Biochemist: What is the target, and where does the binder sit?

Target sequence: MLSYNAKFEELNTLISDWKWSELKYGLCREYISIKDVISYANEILSNDVPYMEIIIQLLIADDEEVDDILEKLVSCEESPSEDNIKSKWIFAFIYHAFTYSKDKIFDIIEDVYEEFDYTEEISNLVPYMPCEDSLPLEDRLKRYIEQNRNIWC

Starting minibinder: SKTPEEIEEEKAERDRYFLRRAQEALEELQEKYENGGDKENVKDAARRLIEYDKNALASVDKEKYPSLYYAPDDFLSEVQEFLEEVEND

Backbone model:
């Protein structure tokens, strides 16, 4: 379980266009709450969106119904791979920490590294890991942020 | 290559579809309450339907296309009356 707390409202401001499978992953990992999922549903319903009738059911859902409704929504979308879902959450936490908790960012990155099973994706950002990259750690972080902003933002 | 009127007709159909779905959601919410649903959860859901009505419906420009404008009849009033019933129960 990740110890770093990031409000979904802040994550959603930094990175938009969350897919239902990504939100389901975050809910299952307790990165976000049922309230966050329902709030996102309410936010997107102000526009013409696909599967609106299913999304409206989230507005009136009991907590125990949310998982089933999310499964329906996930089945209707073209879901990213599990690896891409994880990559987006990894970036979301690191970018959030870069924005709001920069003084502790490398401690937070170590926690993210552990949460995501020591993924090679960010091993070059972890201070205690050997790395062939000659760039200083701060410059590696800036490169990671820039590259992933191009993907997710 | 849709005309402005064709665009507004599509918005009108969207508004009617949204209203129909919201009315069905309200009916389902009322049934949940009658079947012993949690009072605070039901009130929160009713408030979200009120917000949905305010934000999602009536996308048609009623000044330019009054015949296409589909105002929610009494839907907002129905949700507000239901919310008041739950609050006073």
């Amino acid at each position: 379980m990740l110890s770093y707390n990031a409000k979904f409202e802040e994550l959603n401001t930094l990175i938009s266009d969350w897919k239902w499978s990504e939100l389901k992953y975050g809910l299952c990992r307790e990165y976000i709450s049922i309230k966050d999922v329902i709030s996102y549903a309410n936010e997107i319903l102000s526009n013409d969106v696909p599967y609106m009738e299913i999304i409206i059911q989230l507005l009136i859902a009991d907590d125990e119904e949310v998982d089933d409704i999310l499964e329906k929504l996930v089945s209707c979308e073209e879901s990213p791979s599990e690896d891409n879902i994880k990559s987006k959450w990894i970036f979301a936490f690191i970018y959030h920490a870069f924005t709001y908790s920069k003084d502790k960012i490398f401690d937070i990155i170590e926690d993210v590294y552990e949460e995501f099973d020591y993924t090679e994706e960010i091993s070059n950002l972890v201070p205690y890991m050997p790395c062939e990259d000659s760039l200083p750690l701060e410059d590696r972080l800036k490169r990671y942020i820039e590259q992933n902003r191009n993907i997710w933002c | 290559s849709k005309t402005p009127e064709e665009i507004e007709e599509e918005k009108a159909e969207r508004d009617r579809y949204f209203l129909r779905r919201a009315q069905e959601a309200l009916e389902e919410l009322q049934e949940k309450y009658e079947n012993g649903g949690d009072k605070e959860n039901v009130k929160d859901a009713a408030r979200r339907l009120i917000e949905y009505d305010k934000n999602a419906l009536a996308s048609v420009d009623k000044e330019k296309y009054p015949s296409l404008y589909y105002a929610p009849d009494d839907f907002l009033s129905e949700v507000q009356e239901f919310l008041e019933e739950v609050e006073n129960d």

Structural biologist: It is a bacterial protein of the PF10004 family. Its site has a hydrophobic stretch, including Met52, Ile56, Leu59 and Ile60, bordered by polar and acidic residues. The 89-residue binder meets it with helices 1 and 2. All structures and outcomes here are computed, not measured.

Biochemist: True or false: R21L is predicted to cost some binding.

Structural biologist: False; predicted binding rises. On helix 1, arginine and leucine both rest against the target's Glu53 and Ile56, but leucine probably suits the nonpolar isoleucine better. This variant becomes the working design.

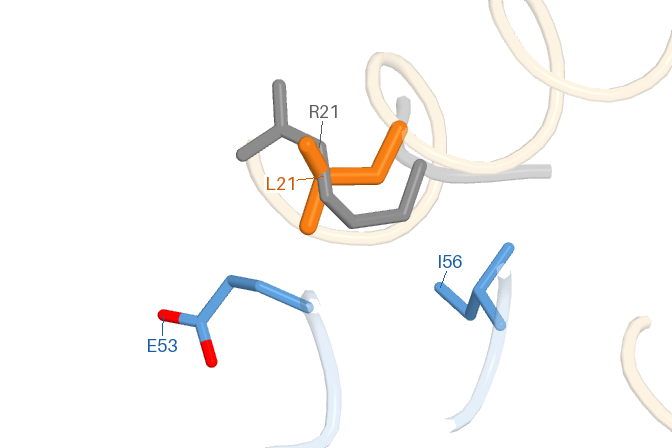
R21L, with the old side chain in gray, the new in orange, and target residues Glu53 and Ile56 in blue. In every panel, a dashed line is a polar contact in that particular model; a bond that most other predictions lack is treated as absent in the text.

Biochemist: Categorise E28W: affinity-enhancing, reducing or neutral?

Structural biologist: Strongly affinity-reducing, by prediction. The binder's Glu28 lies against the target's Ile60, near Glu65. With tryptophan there is no reliable placement of the binder, so crowding is only a guess. Glu28 stays.

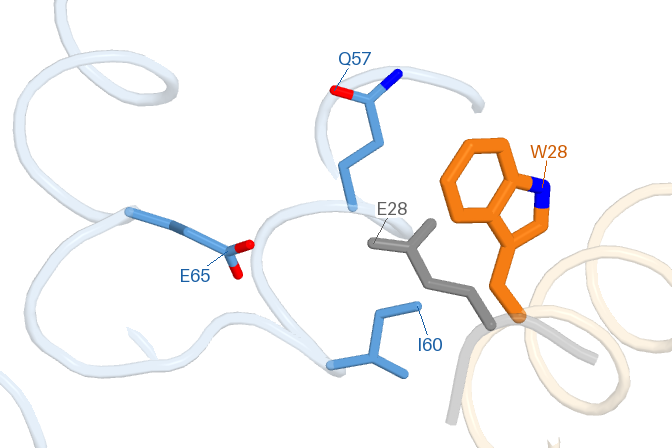
E28W beside the target's Gln57, Ile60 and Glu65.

Biochemist: Characterise the binding outcome of E28A.

Structural biologist: Essentially unchanged in the model, so it is not kept. Alanine removes a negative charge near the target's Glu65 but only grazes Ile60. Those effects may cancel.

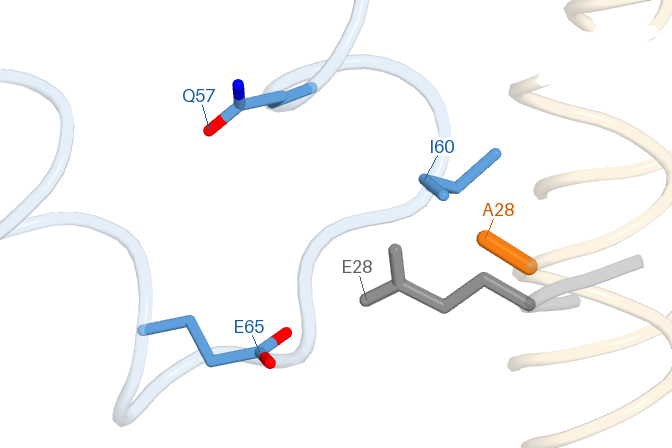
E28A with target residues Gln57, Ile60 and Glu65.

Biochemist: Should K32G be considered a downgrade from the working design?

Structural biologist: Yes, a large predicted downgrade. The binder's Lys32 hydrogen-bonds to the backbone of the target's Ile60 and forms a salt bridge with Glu65. Glycine does neither, and the binder shifts. Losing that anchor probably matters, and glycine may also loosen the helix.

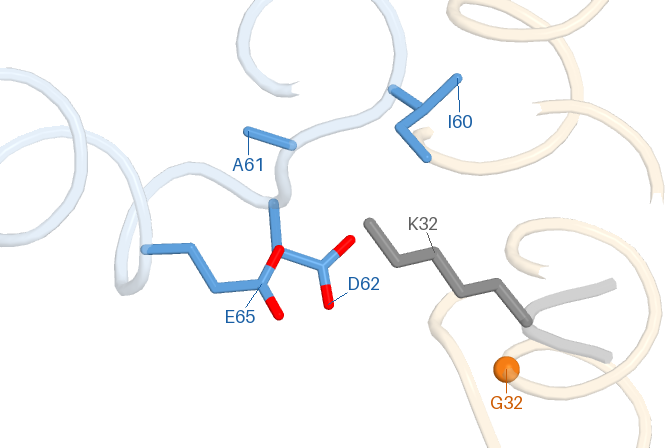
K32G near the target's Ile60, Ala61, Asp62 and Glu65.

Biochemist: With L29Y, does the binder become less sticky?

Structural biologist: Yes, it is expected to be far less sticky. Leu29 on helix 1 touches the target's Ile60. Tyrosine's ring may not fit there, though the resulting complex is too uncertain to tell.

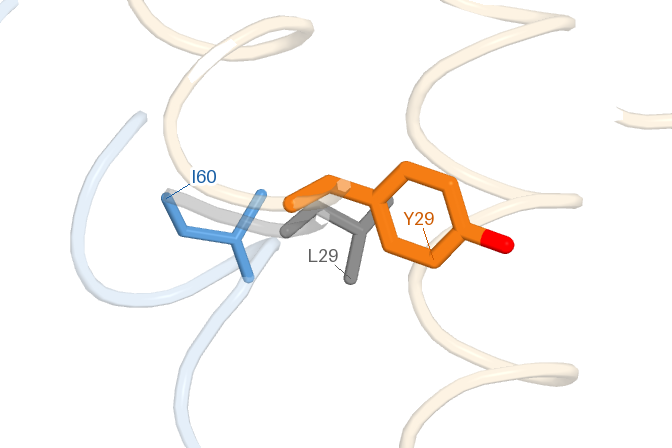
L29Y next to the target's Ile60.

Biochemist: True or false: the A22L variant binds less tightly than the working design.

Structural biologist: False; it is predicted to bind more tightly. The binder's Ala22 has no consistent contact, whereas leucine reaches the target's Ile56. Other contacts rearrange, with the binder's Phe18 gaining the target's Leu45 and Ser46, so the benefit may be indirect. The swap is kept.

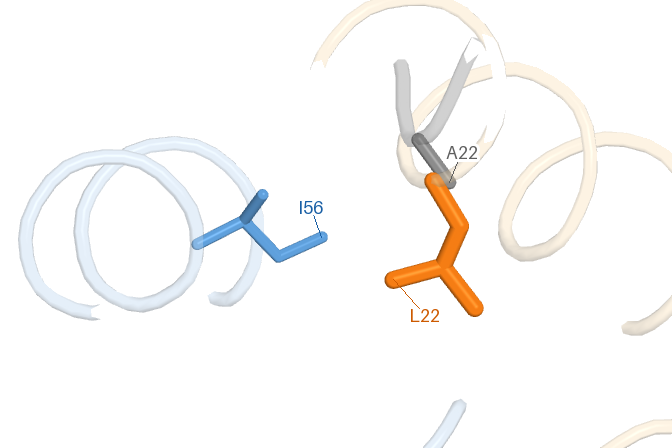
A22L alongside the target's Ile56.

Biochemist: True or false: R14K would lose some binding.

Structural biologist: False; modelled binding is retained. The binder's Arg14 now only brushes the target's Asn47 and Asp48. Lysine makes a salt bridge with Asp48 to no evident benefit, so arginine stays.

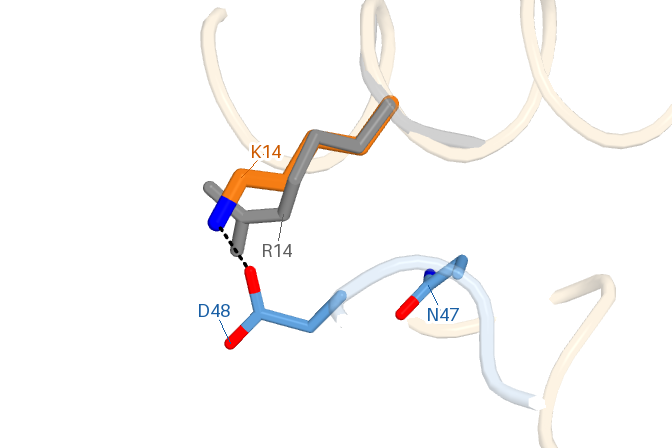
R14K with the target's Asn47 and Asp48.

Biochemist: Which affinity category does N41H fall into?

Structural biologist: Neutral, as computed. Asn41 on helix 2 scarcely reaches the target's Asp62. Histidine hydrogen-bonds to it and to the backbone of Ile60 and Ala61, perhaps merely replacing bonds to water. It is not adopted.

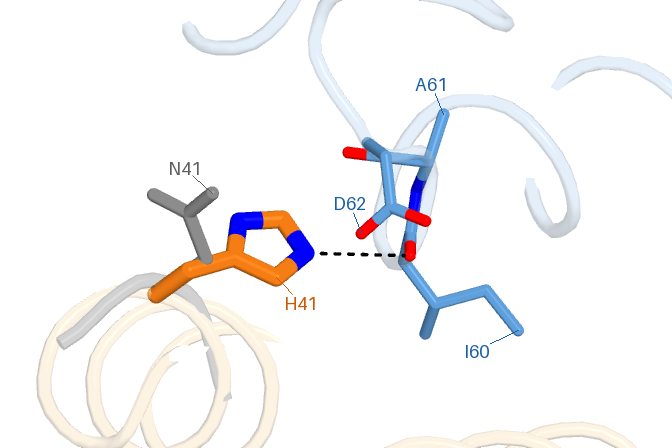
N41H beside target residues Ile60, Ala61 and Asp62.

Biochemist: How would you characterise Y52Q?

Structural biologist: Improved predicted binding. Tyr52 on helix 2 hydrogen-bonds to the target's Asn42 and leans on Leu45 and Leu59. Glutamine preserves all that and also bonds to Asn42's backbone, plausibly because its flexible amide fits better. It joins the working design.

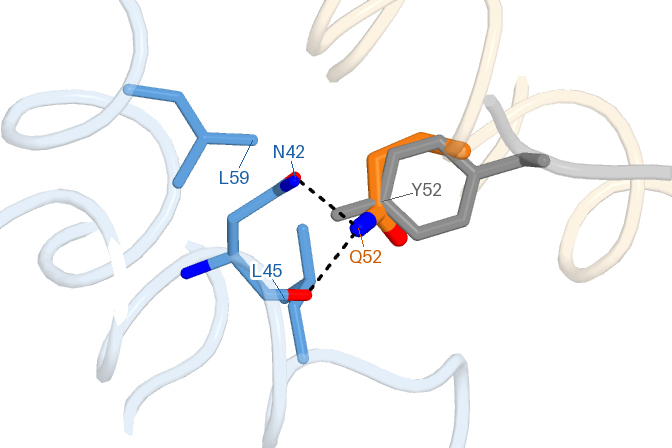
Y52Q among the target's Asn42, Leu45 and Leu59.

Biochemist: Is F18M a downgrade?

Structural biologist: No, essentially a lateral move in the prediction. The binder's Phe18 covers the target's Leu45, Ser46, Asn47, Met52 and Ile56. Methionine, also hydrophobic, covers all but Ile56, which seems sufficient. Phenylalanine remains.

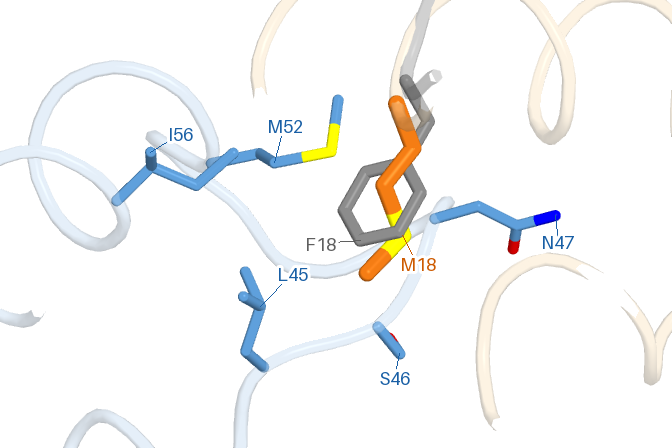
F18M with target residues Leu45, Ser46, Asn47, Met52 and Ile56.

Biochemist: Does P72V make the binder less sticky?

Structural biologist: No, it is predicted to be stickier, and the swap carries forward. Neither residue at this helix 3 position makes lasting contact with the target, although the binder's Tyr17 regains the target's Met52. Proline disrupts helical hydrogen bonding, so removing it may steady the fold.

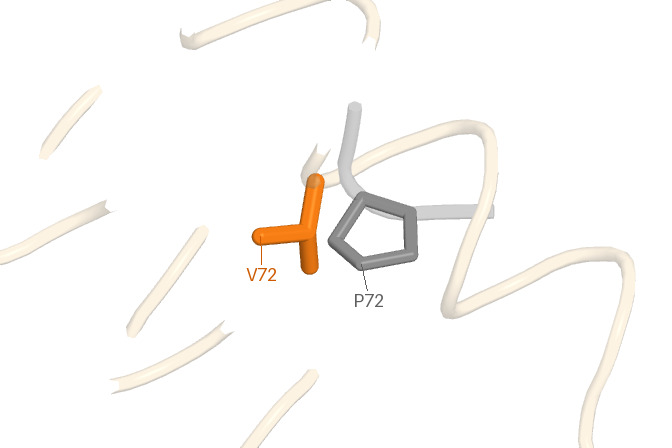
P72V, with no target residue close enough to draw.

Biochemist: True or false: R14A binds less tightly than the working design.

Structural biologist: False; computed binding is roughly equal. Arginine and alanine both touch the target's Asn47, suggesting the long, charged side chain is dispensable. The working design is unchanged.

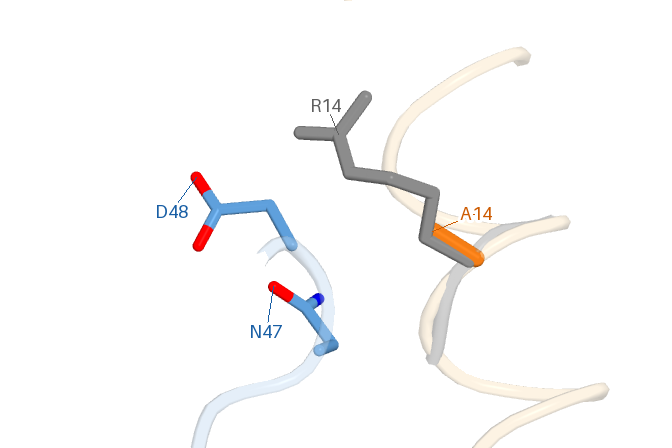
R14A near the target's Asn47 and Asp48.

Biochemist: True or false: N41Y would cost binding.

Structural biologist: False; binding is expected to hold. Where asparagine skims the target's Asp62, tyrosine lies across Ile60, Ala61 and Asp62 and hydrogen-bonds to Ile60's backbone. Extra contact here again brings no clear gain, so Asn41 stays in the binder.

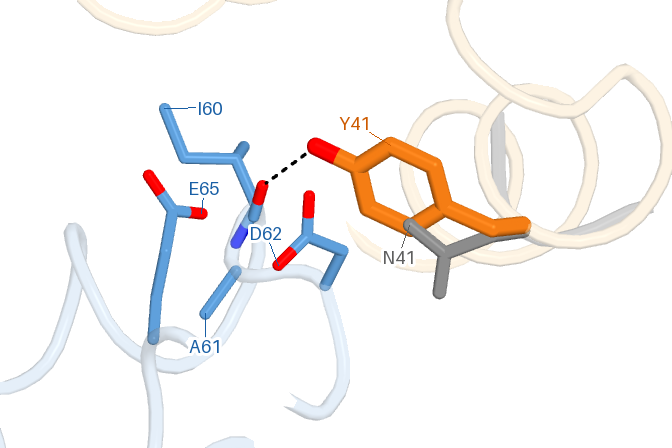
N41Y beside the target's Ile60, Ala61, Asp62 and Glu65.

Biochemist: Categorise D15E: enhancing, reducing or neutral?

Structural biologist: Affinity-neutral in the model, and not kept. Either acid on helix 1 hydrogen-bonds to the target's Asn47, so the extra length appears tolerated.

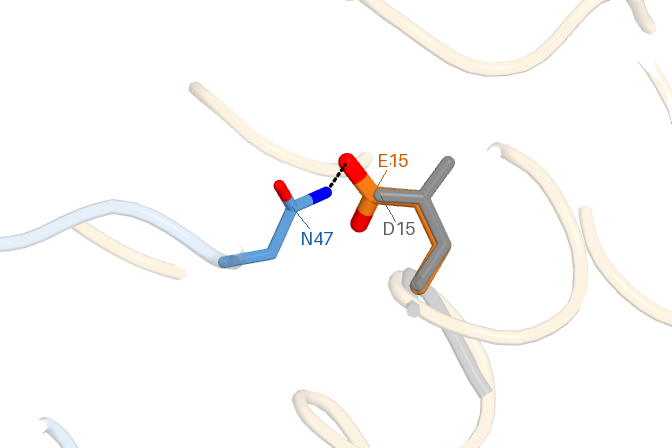
D15E next to the target's Asn47.

Biochemist: Characterise the outcome of E51N.

Structural biologist: Predicted binding is about unchanged. Glu51 on helix 2 hydrogen-bonds to the target's Asn42, and asparagine does likewise without the charge. Glutamate stays.

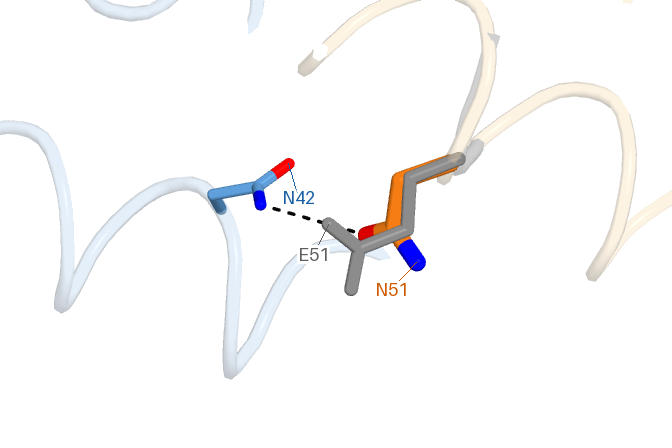
E51N with the target's Asn42.

Biochemist: Would E51H count as a downgrade?

Structural biologist: No, the model makes it a lateral move. Histidine loses the hydrogen bond and hardly meets the target's Asn42, which suggests that bond contributes little.

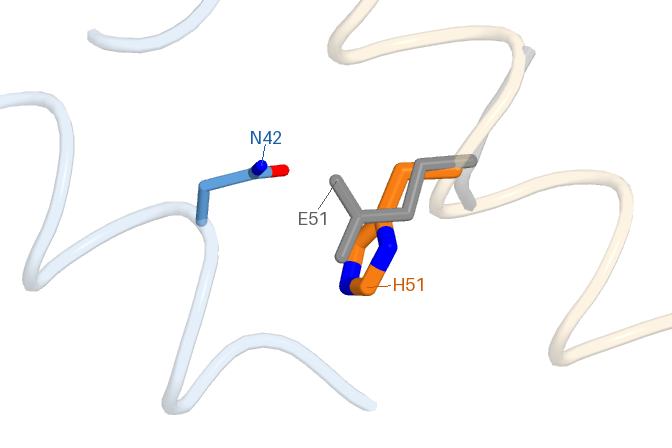
E51H beside the target's Asn42.

Biochemist: With Q52F, is the binder less sticky?

Structural biologist: Yes, far less, by prediction. Phenylalanine still touches the target's Asn42, Leu45 and Leu59, but cannot make glutamine's hydrogen bonds. Since tyrosine bonds to Asn42's side chain and glutamine reaches the backbone too, polar bonding probably matters here.

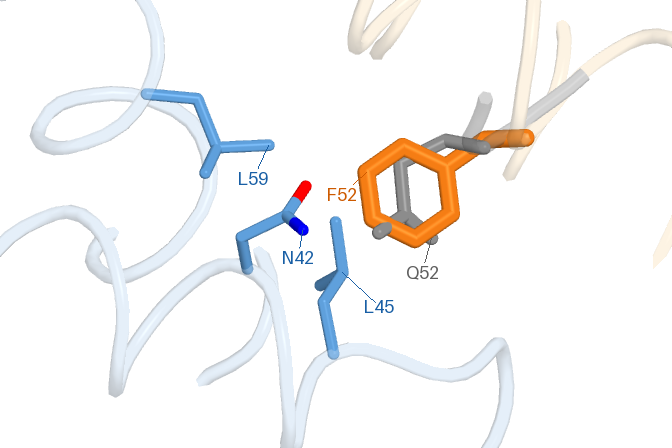
Q52F among target residues Asn42, Leu45 and Leu59.

Biochemist: True or false: L22S binds less tightly than the working design.

Structural biologist: False; predicted binding is roughly equal. Serine gives up most of leucine's contact with the target's Ile56, while the binder's Lys32 gains contact with the target's Asp62. Packing alone therefore does not explain leucine's earlier advantage over alanine. Leucine stays.

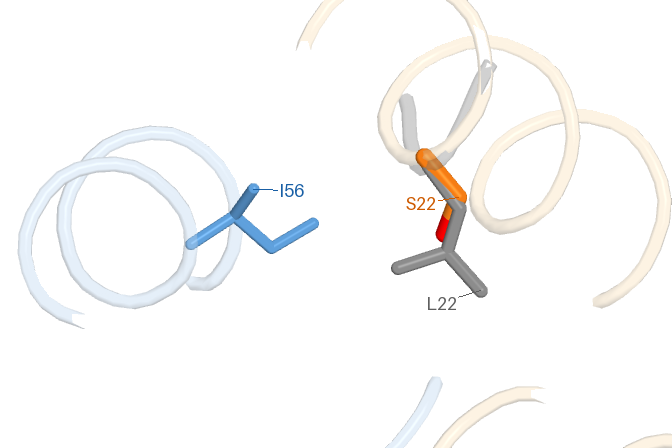
L22S alongside the target's Ile56.

Biochemist: Which design is best overall?

Structural biologist: The one carrying R21L, A22L, Y52Q and P72V, predicted to bind far better than the start.

Its sequence: SKTPEEIEEEKAERDRYFLRLLQEALEELQEKYENGGDKENVKDAARRLIEQDKNALASVDKEKYPSLYYAVDDFLSEVQEFLEEVEND

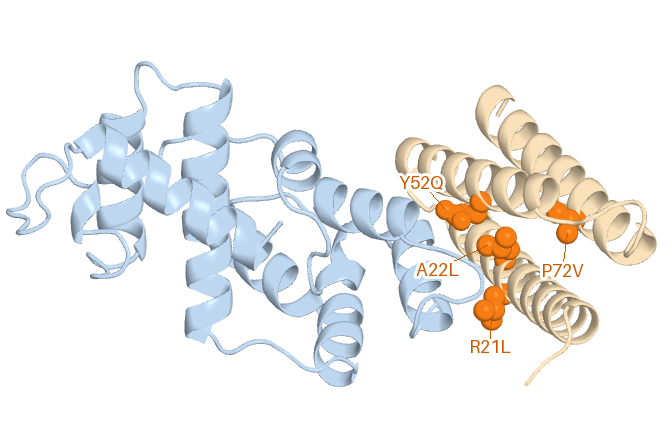
The final complex, with the target pale blue, the binder pale orange, and side chains that differ from the start as orange spheres.

Biochemist: So what does this target want from a binder?

Structural biologist: The predictions favor a hydrophobic centre with polar anchors. On the binder, that means leucine at 21 against the target's Ile56, lysine at 32 for the target's Glu65 and Ile60 backbone, and glutamine at 52 for the target's Asn42. Leucine beats alanine at binder position 22, though serine later does about as well as leucine. Phenylalanine or methionine serves at 18, and valine is preferred to proline at 72, away from the interface.

Binder positions 14, 15, 41 and 51 tolerate the swaps tried, with no clear reward for added contacts. The predictions disfavor bulky aromatics at 28 and 29, beside the target's Ile60, as well as glycine at 32 and a nonpolar ring at 52.